# A nanobody on the helices and loops of an XRE family regulator

The surface covered by this nanobody belongs to an XRE family transcriptional regulator from Sphingomonas. It combines a helical face, where greasy and charged side chains lie side by side, with neighbouring loops and a second helical segment.

Target sequence: MTAPPRARLVITADMARKNLGAIAAERGITLTSLSALLGRSAAYMQQYVQRGSPKWLDPDDRLLLAKHLQVDERLLGARDPWTPGEG

Starting nanobody: QVQLQESGGGLVQAGGSLRLSCAASGRITGFLNIGWYRQAPGKERELVATIFWDGDTKYADSVRGRFTIARDNAKNTVYLQMNSLNPEDTAVYYCNALRLGKSGPGPDDYWGQGTQVTVSS

The predicted pose of the binder on its target:
């Protein structure tokens, strides 16, 4: 019996940047400090969160942010890996 | 924990309007986003509209200018006003809400059962 397509967590590009902005705001963490964490220009994270530029975070940056913020990387745009053998 | 219940679907002629409702069993003020997806027969589920924690909204290109998402925090309800409907809008519409997980870093995401919208030509 084949299950219907499963509802995986789907995070769009807009959701990913809004999620990052919401988490930072909730915790009182400045976007400038996150830019510094990534070793990027001071405005980098503000441009990402506010303008969506870039559309998606670089995967290494995304992982570093997820570890720093202690959140599931999928909230920041990572995909679940598809596993062989799943229906 | 949180249950979502859609309503307001039905049969409507092209050019008509419908308003969908998504009633939550708990408070909606703590979610990262709440939105609507739709799935037509034989097609992938697609995002239609989202309202974010800060009140911003985003729409699929195919519905921009015709659909409006709004929320009523007091009623724990999110609405999708659908105007100028055409047969391509025929689908089951699902409400979805995303919250940061309480017991860990992972997200909690919730889905309703779906409501059918059928637009006849």
């Amino acid at each position: 019996m084949t299950a219907p397509p499963r509802a995986r967590l789907v995070i769009t590009a807009d959701m990913a940047r809004k999620n990052l902005g919401a988490i930072a705001a909730e915790r009182g963490i400045t976007l400038t400090s996150l830019s510094a964490l990534l070793g990027r220009s001071a405005a980098y994270m503000q441009q990402y969160v506010q303008r969506g530029s870039p559309k998606w975070l670089d995967p290494d940056d995304r992982l570093l942010l997820a570890k720093h913020l202690q959140v599931d990387e999928r909230l920041l745009g990572a995909r679940d890996p598809w596993t062989p053998g799943e229906g | 924990q949180v249950q979502l219940q859609e309503s307001g679907g039905g049969l409507v002629q092209a050019g008509g309007s419908l308003r969908l409702s998504c009633a939550a069993s708990g408070r909606i003020t703590g979610f990262l986003n709440i939105g609507w997806y739709r799935q037509a027969p034989g097609k992938e589920r697609e995002l239609v509209a989202t309202i974010f924690w800060d009140g911003d909204t985003k729409y699929a290109d195919s519905v921009r200018g015709r659909f409006t998402i709004a929320r009523d925090n007091a009623k724990n309800t999110v609405y999708l006003q659908m105007n100028s409907l055409n047969p391509e809008d025929t689908a089951v519409y699902y409400c979805n809400a995303l919250r940061l997980g309480k017991s860990g870093p992972g997200p909690d995401d919730y889905w309703g059962q779906g409501t059918q919208v059928t637009v006849s030509s």

Residues are numbered sequentially along each chain, not by an antibody scheme. All structures and effects described here were computed from models of the interface, not measured.

At the start, the binder's N33, L47, T50 and F52 surrounded target M15, while its D54 and D56 paired with target K18. CDR3 lay across the target's L9, V71, D72 and L75. Each variant was made from, and compared with, the working design, meaning the best one up to that point.

## The helical face and its rim

The first swap, N33M in CDR1, reduced predicted binding. The binder's asparagine had rested against target M15, and with methionine the nanobody could not be placed reliably. Two methionines can make a good hydrophobic pair, so the contacts leave this result unexplained.

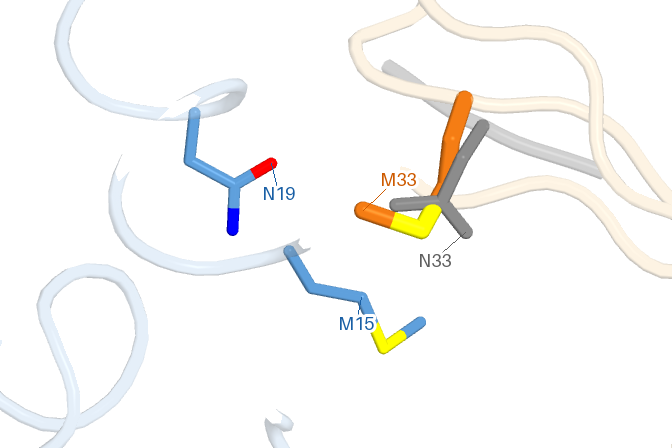
N33M beside target M15 and N19, with the old side chain in gray, the new one in orange and the target's residues in blue. Only one of the repeated predictions is pictured each time, with dashes for its possible hydrogen bonds; some don't hold up in repeat predictions, and the text doesn't count them.

L100G, in CDR3, was predicted to bind more weakly. The leucine had only grazed the target's E26, R27, V71 and L75, yet without it the binding position became uncertain. Glycine removes the side chain and loosens the backbone, either of which may have unsettled the loop.

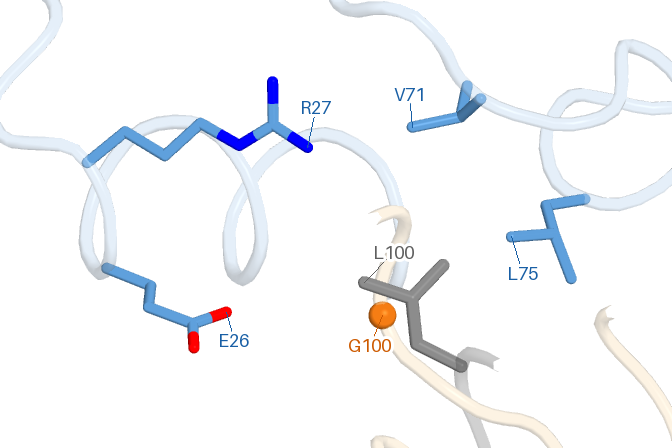
L100G with target E26, R27, V71 and L75.

With L32F, the nanobody was less likely to bind, by the model. This CDR1 leucine had made light contact with target N19, A22 and L75. The variant had no dependable fit, perhaps because a rigid ring is harder to accommodate there.

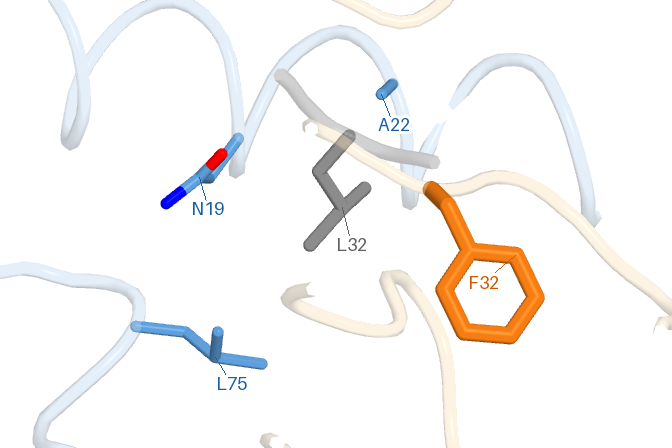
L32F with target N19, A22 and L75.

Pairing N33M with P107V reduced predicted binding sharply, and no clear arrangement emerged. The binder's proline had lain against target L9, D72 and L75. The drop exceeded that of N33M alone, suggesting an added cost from valine in this setting.

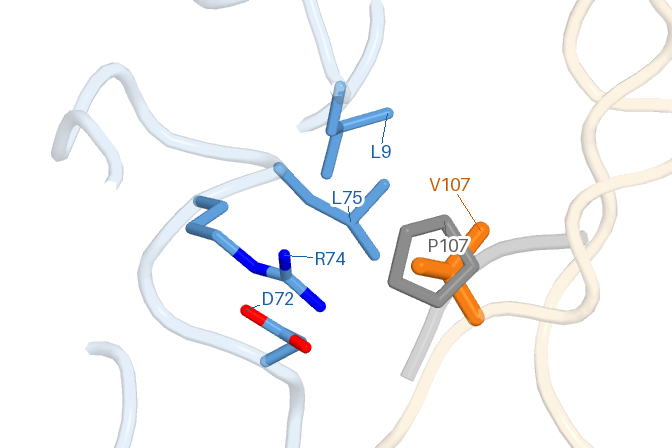
P107V with target L9, D72, R74 and L75.

A variant carrying L32F and F52T was predicted to bind much more weakly. The binder's F52 had spanned target D14, M15 and K18, an area that threonine is too small to cover. That loss probably compounded the cost of L32F, although the modelled complex was too uncertain to show how.

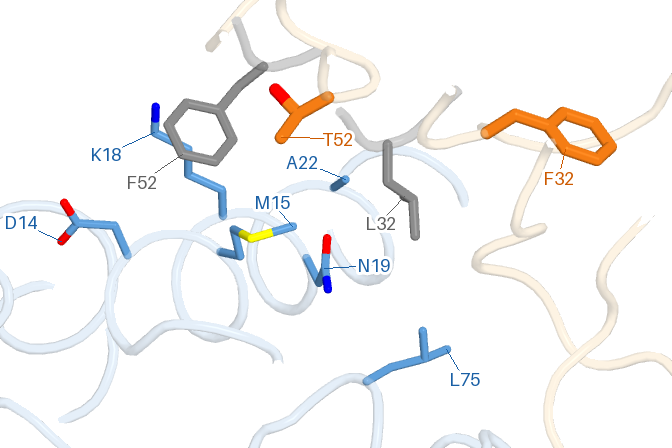
F52T and L32F with target D14, M15, K18, N19, A22 and L75.

## Around target K18, M15 and L75

D54Q together with G106A made the nanobody far less likely to bind, by the model, and left its orientation unresolved. Glutamine lacks the charge with which binder D54 had formed a salt bridge to target K18. Alanine restricts the backbone where binder G106 had brushed target D72. Either could have been responsible.

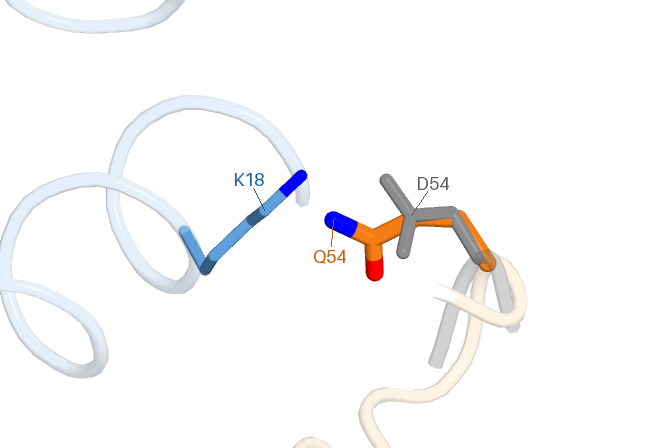
D54Q near target K18, with the variant laid onto the earlier design's pose.

Predicted binding also fell steeply with L100Y, which gave no trustworthy structure of the complex. Both glycine and tyrosine had now done worse than the binder's leucine, hinting that its loose contact near target V71 and L75 suited a medium-sized side chain.

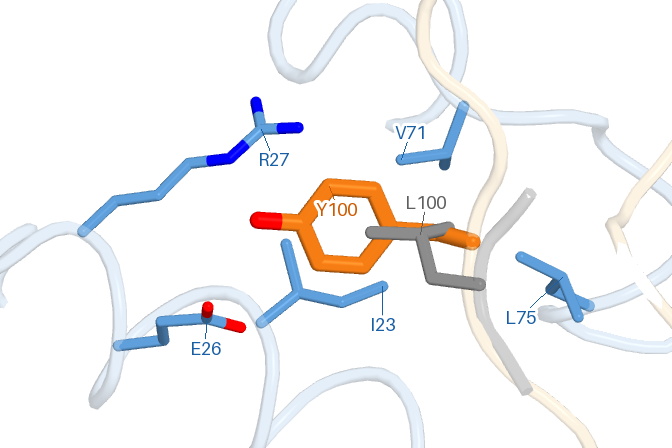
L100Y with target I23, E26, R27, V71 and L75.

T50S was predicted to bind more weakly. The binder's threonine had touched target M15, and with serine the placement was doubtful. The two differ by one methyl group, which may have helped enclose the methionine or support the neighbouring binder residues.

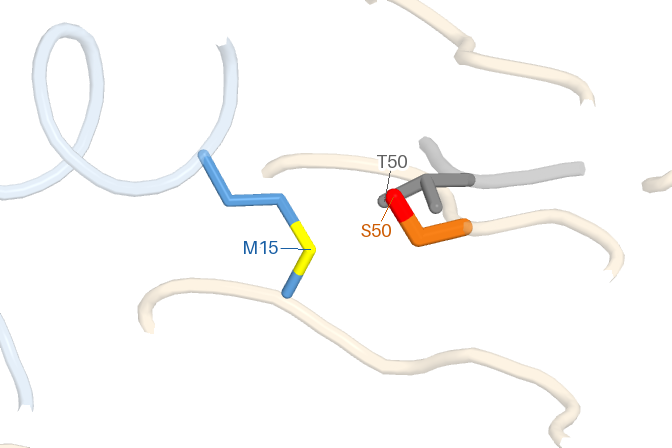
T50S beside target M15.

Combining N33Y and L98Q greatly reduced predicted binding. Tyrosine replaced the binder's contact with target M15, while polar glutamine replaced a leucine that had met target L75. Losing that hydrophobic pairing is a plausible cost, but with two swaps and no settled structure, neither can be singled out.

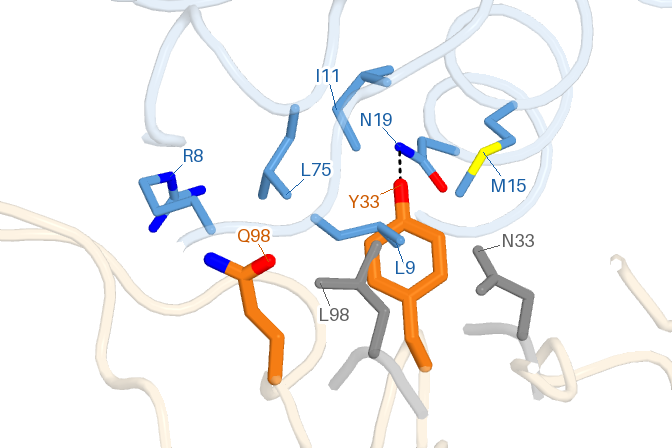
N33Y and L98Q with target R8, L9, I11, M15, N19 and L75.

D56T alone left the nanobody much less likely to bind, by the model. The binder's aspartate had both leaned on target K18 and formed a salt bridge with it. Threonine is neutral, and the lack of a convincing fit suggests that the lysine's other partner, binder D54, was not enough.

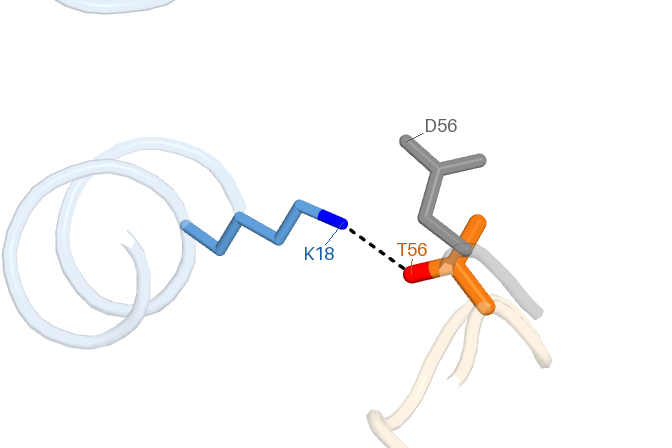
D56T beside target K18.

## CDR3 and the target's loops

The CDR3 swaps N96R and P107Y improved predicted binding. Binder N96 had made no consistent contact, whereas the longer arginine reached target V10 and hydrogen-bonded to its backbone. Y107 kept the proline's contacts with target L9, D72 and L75, and added both contact and a hydrogen bond with target R74. Binder L47 lost touch with target M15. The gain could have come from either swap, and both entered the working design.

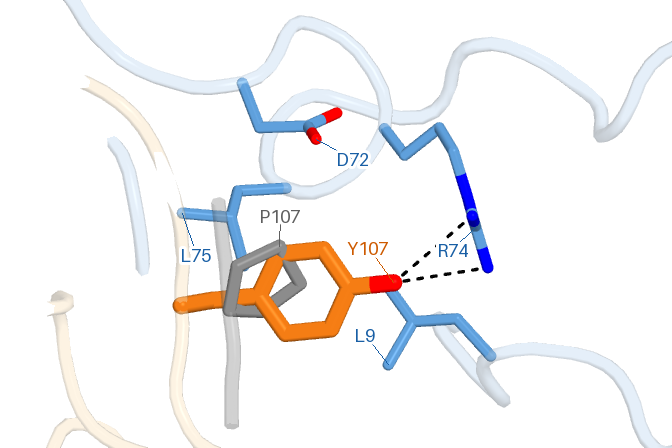
P107Y with target L9, D72, R74 and L75.

Adding N33E, L100D and Y107V gave a variant predicted to bind more weakly. Binder E33 sat against target M15. L100, which in the working design touched target I23, became an aspartate that met target L75 and formed a salt bridge with R27, but lay near the like-charged E26. Binder K102 gained a salt bridge to that glutamate.

Meanwhile, V107 lost the tyrosine's hold on target R74, and binder R96 lost its close fit against target V10. Binder P105 gave up both its contact with target V71 and its backbone hydrogen bond to D72. The new charge pairs apparently did not make up for a looser CDR3.

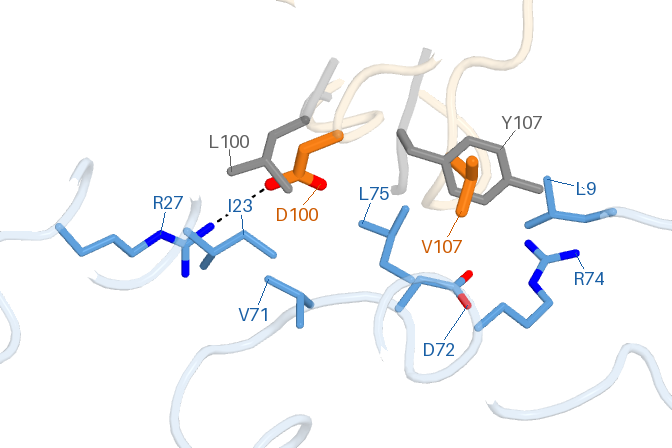
Y107V and L100D with target L9, I23, R27, V71, D72, R74 and L75.

The combination of D54N, R96N and Y107W was far less likely to bind, by the model, and could not be positioned with any certainty. It removed a charge facing target K18, the arginine that reached target V10, and the tyrosine that hydrogen-bonded to target R74. Three polar links were at stake, so their separate costs are unknown.

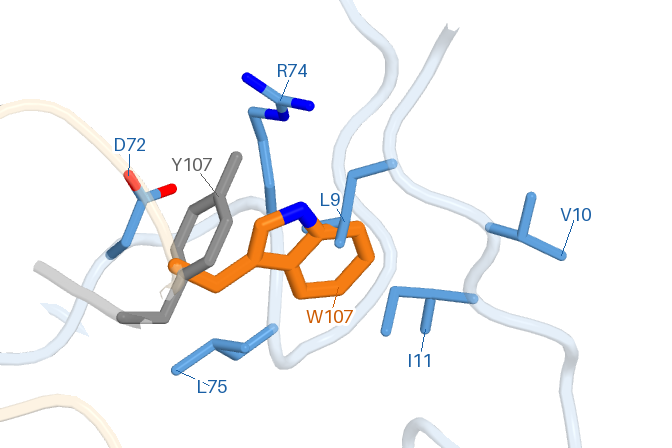
Y107W with target L9, V10, I11, D72, R74 and L75, the variant laid onto the earlier design's pose.

## CDR2 and its neighbours on the helix

F52L with L100F reduced predicted binding by a wide margin. The binder lost its ring over target D14, M15 and K18 and gained one where leucine had touched target I23. No reliable structure resulted, but the outcome echoed the earlier variants with a smaller residue at 52 or an aromatic one at 100.

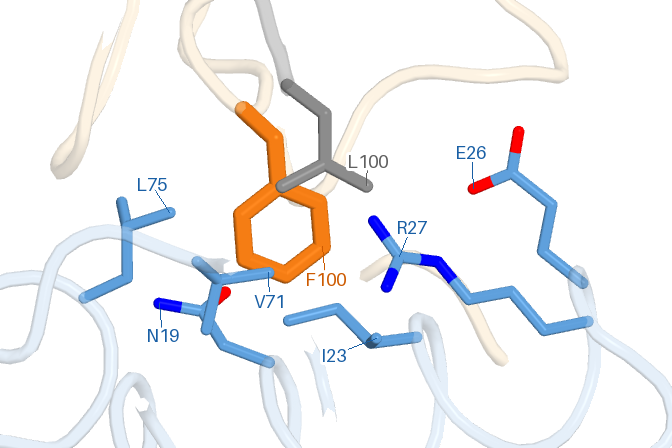
L100F with target N19, I23, E26, R27, V71 and L75, the variant laid onto the earlier design's pose.

On its own, D54V was predicted to bind much more weakly, with no well-defined complex. Valine could in principle lie against the carbon chain of target K18, but cannot pair with its charge. This isolated swap supports the idea that losing the aspartate also hurt the D54Q and D54N variants.

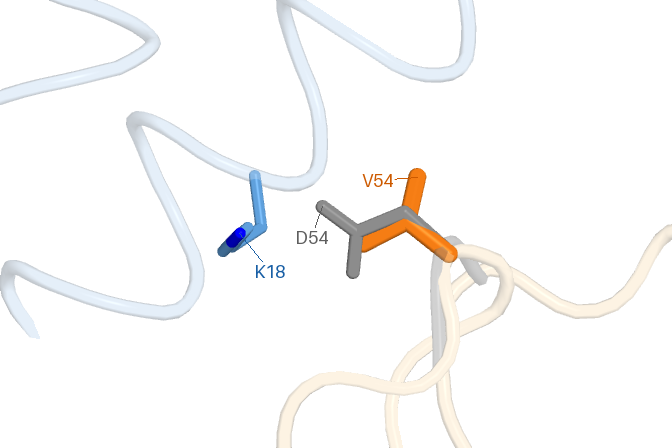
D54V near target K18, with the variant laid onto the earlier design's pose.

Predicted binding dropped heavily with N33G and D56E, and the nanobody's position was again unclear. Glycine removed a binder side chain that had skimmed target M15 and N19. Glutamate kept the charge facing target K18 but lengthened its reach. The geometry of the salt bridge may have suffered, though the glycine could equally explain the result.

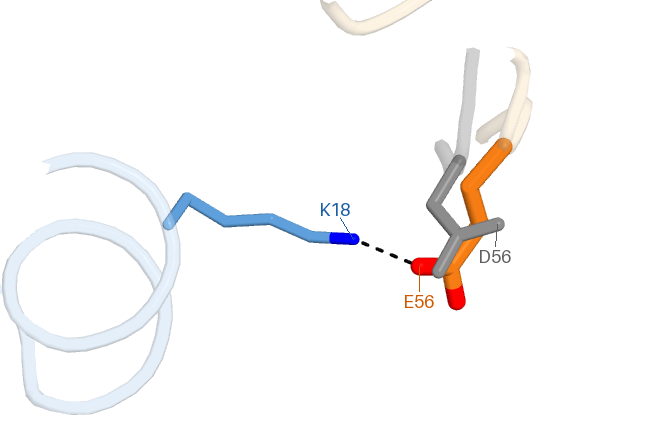
D56E beside target K18.

## CDR1 along the helical face

With I28L, T29S and G30R, the nanobody was much more likely to bind, by the model. None of the three original residues had kept up a contact with the target, and neither did L28 or S29. R30, however, formed a salt bridge with target E26. That is the most visible explanation, but a change in loop shape may also have contributed. All three swaps were carried into the working design.

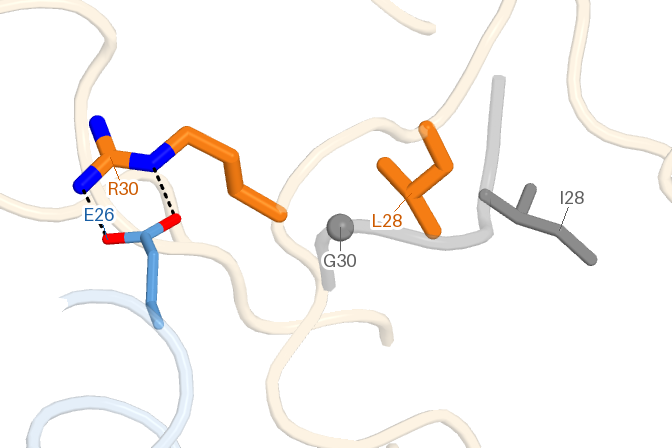
G30R and I28L, with target E26.

N33F improved predicted binding and was kept. The binder's asparagine had contacted target M15, while phenylalanine reached both M15 and I11, probably gaining from covering two hydrophobic side chains. Binder R30 lost its salt bridge to target E26, so that pair did not appear essential, and binder D54 no longer pressed against target K18, although their salt bridge remained.

Methionine had done worse at this position, as had combinations containing tyrosine, glutamate or glycine. A flat, nonpolar ring may suit the spot best, but those swaps were made in earlier backgrounds.

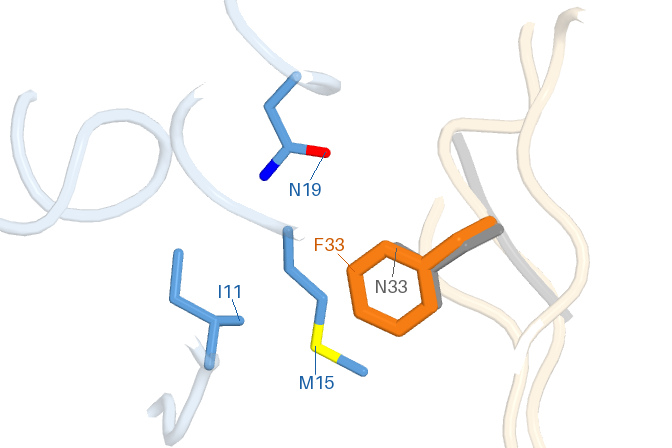
N33F with target I11, M15 and N19.

## What this target wants from a binder

The best design overall carried I28L, T29S, G30R, N33F, N96R and P107Y. It was predicted to bind far more tightly than the starting nanobody, with a confidently modelled interface.

Final nanobody: QVQLQESGGGLVQAGGSLRLSCAASGRLSRFLFIGWYRQAPGKERELVATIFWDGDTKYADSVRGRFTIARDNAKNTVYLQMNSLNPEDTAVYYCRALRLGKSGPGYDDYWGQGTQVTVSS

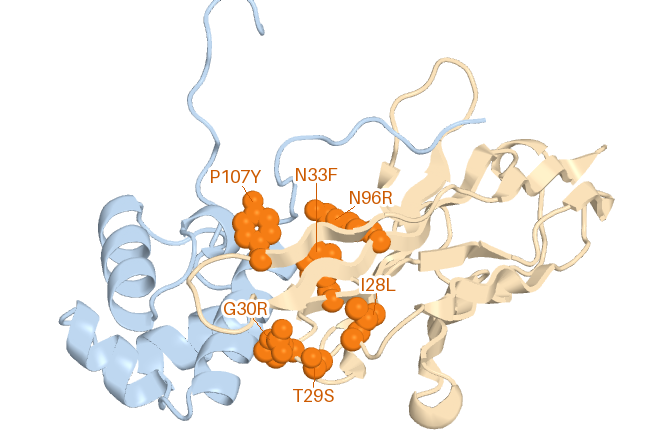
The whole final complex, with the target in pale blue, the binder in pale orange and the side chains that differ from the start as orange spheres.

The predictions favored hydrophobic cover for target M15, supplied by binder F33, L47 and F52, with F33 extending to target I11. Next to this patch, they favored aspartates at binder 54 and 56, both paired with target K18. Binder K58 added a salt bridge to target D14, and W53 lay along the helix and hydrogen-bonded to the backbone of target K18, though neither was varied.

In CDR3, the favored arrangement had arginine at 96 reaching the backbone of target V10, and tyrosine at 107 covering target L9, D72 and L75 while bonding to R74. Leucines at 98 and 100 supplied nonpolar contact, and P105 hydrogen-bonded through its backbone to target D72. In CDR1, the predictions favored L28, S29 and R30 as a group.

They disfavored neutral replacements for either aspartate, serine at binder 50, phenylalanine at 32, and glycine or aromatic rings at 100. Shrinking F52 also looked costly, although it was only tried alongside other swaps, as did gaining salt bridges at the rim while giving up CDR3's existing contacts.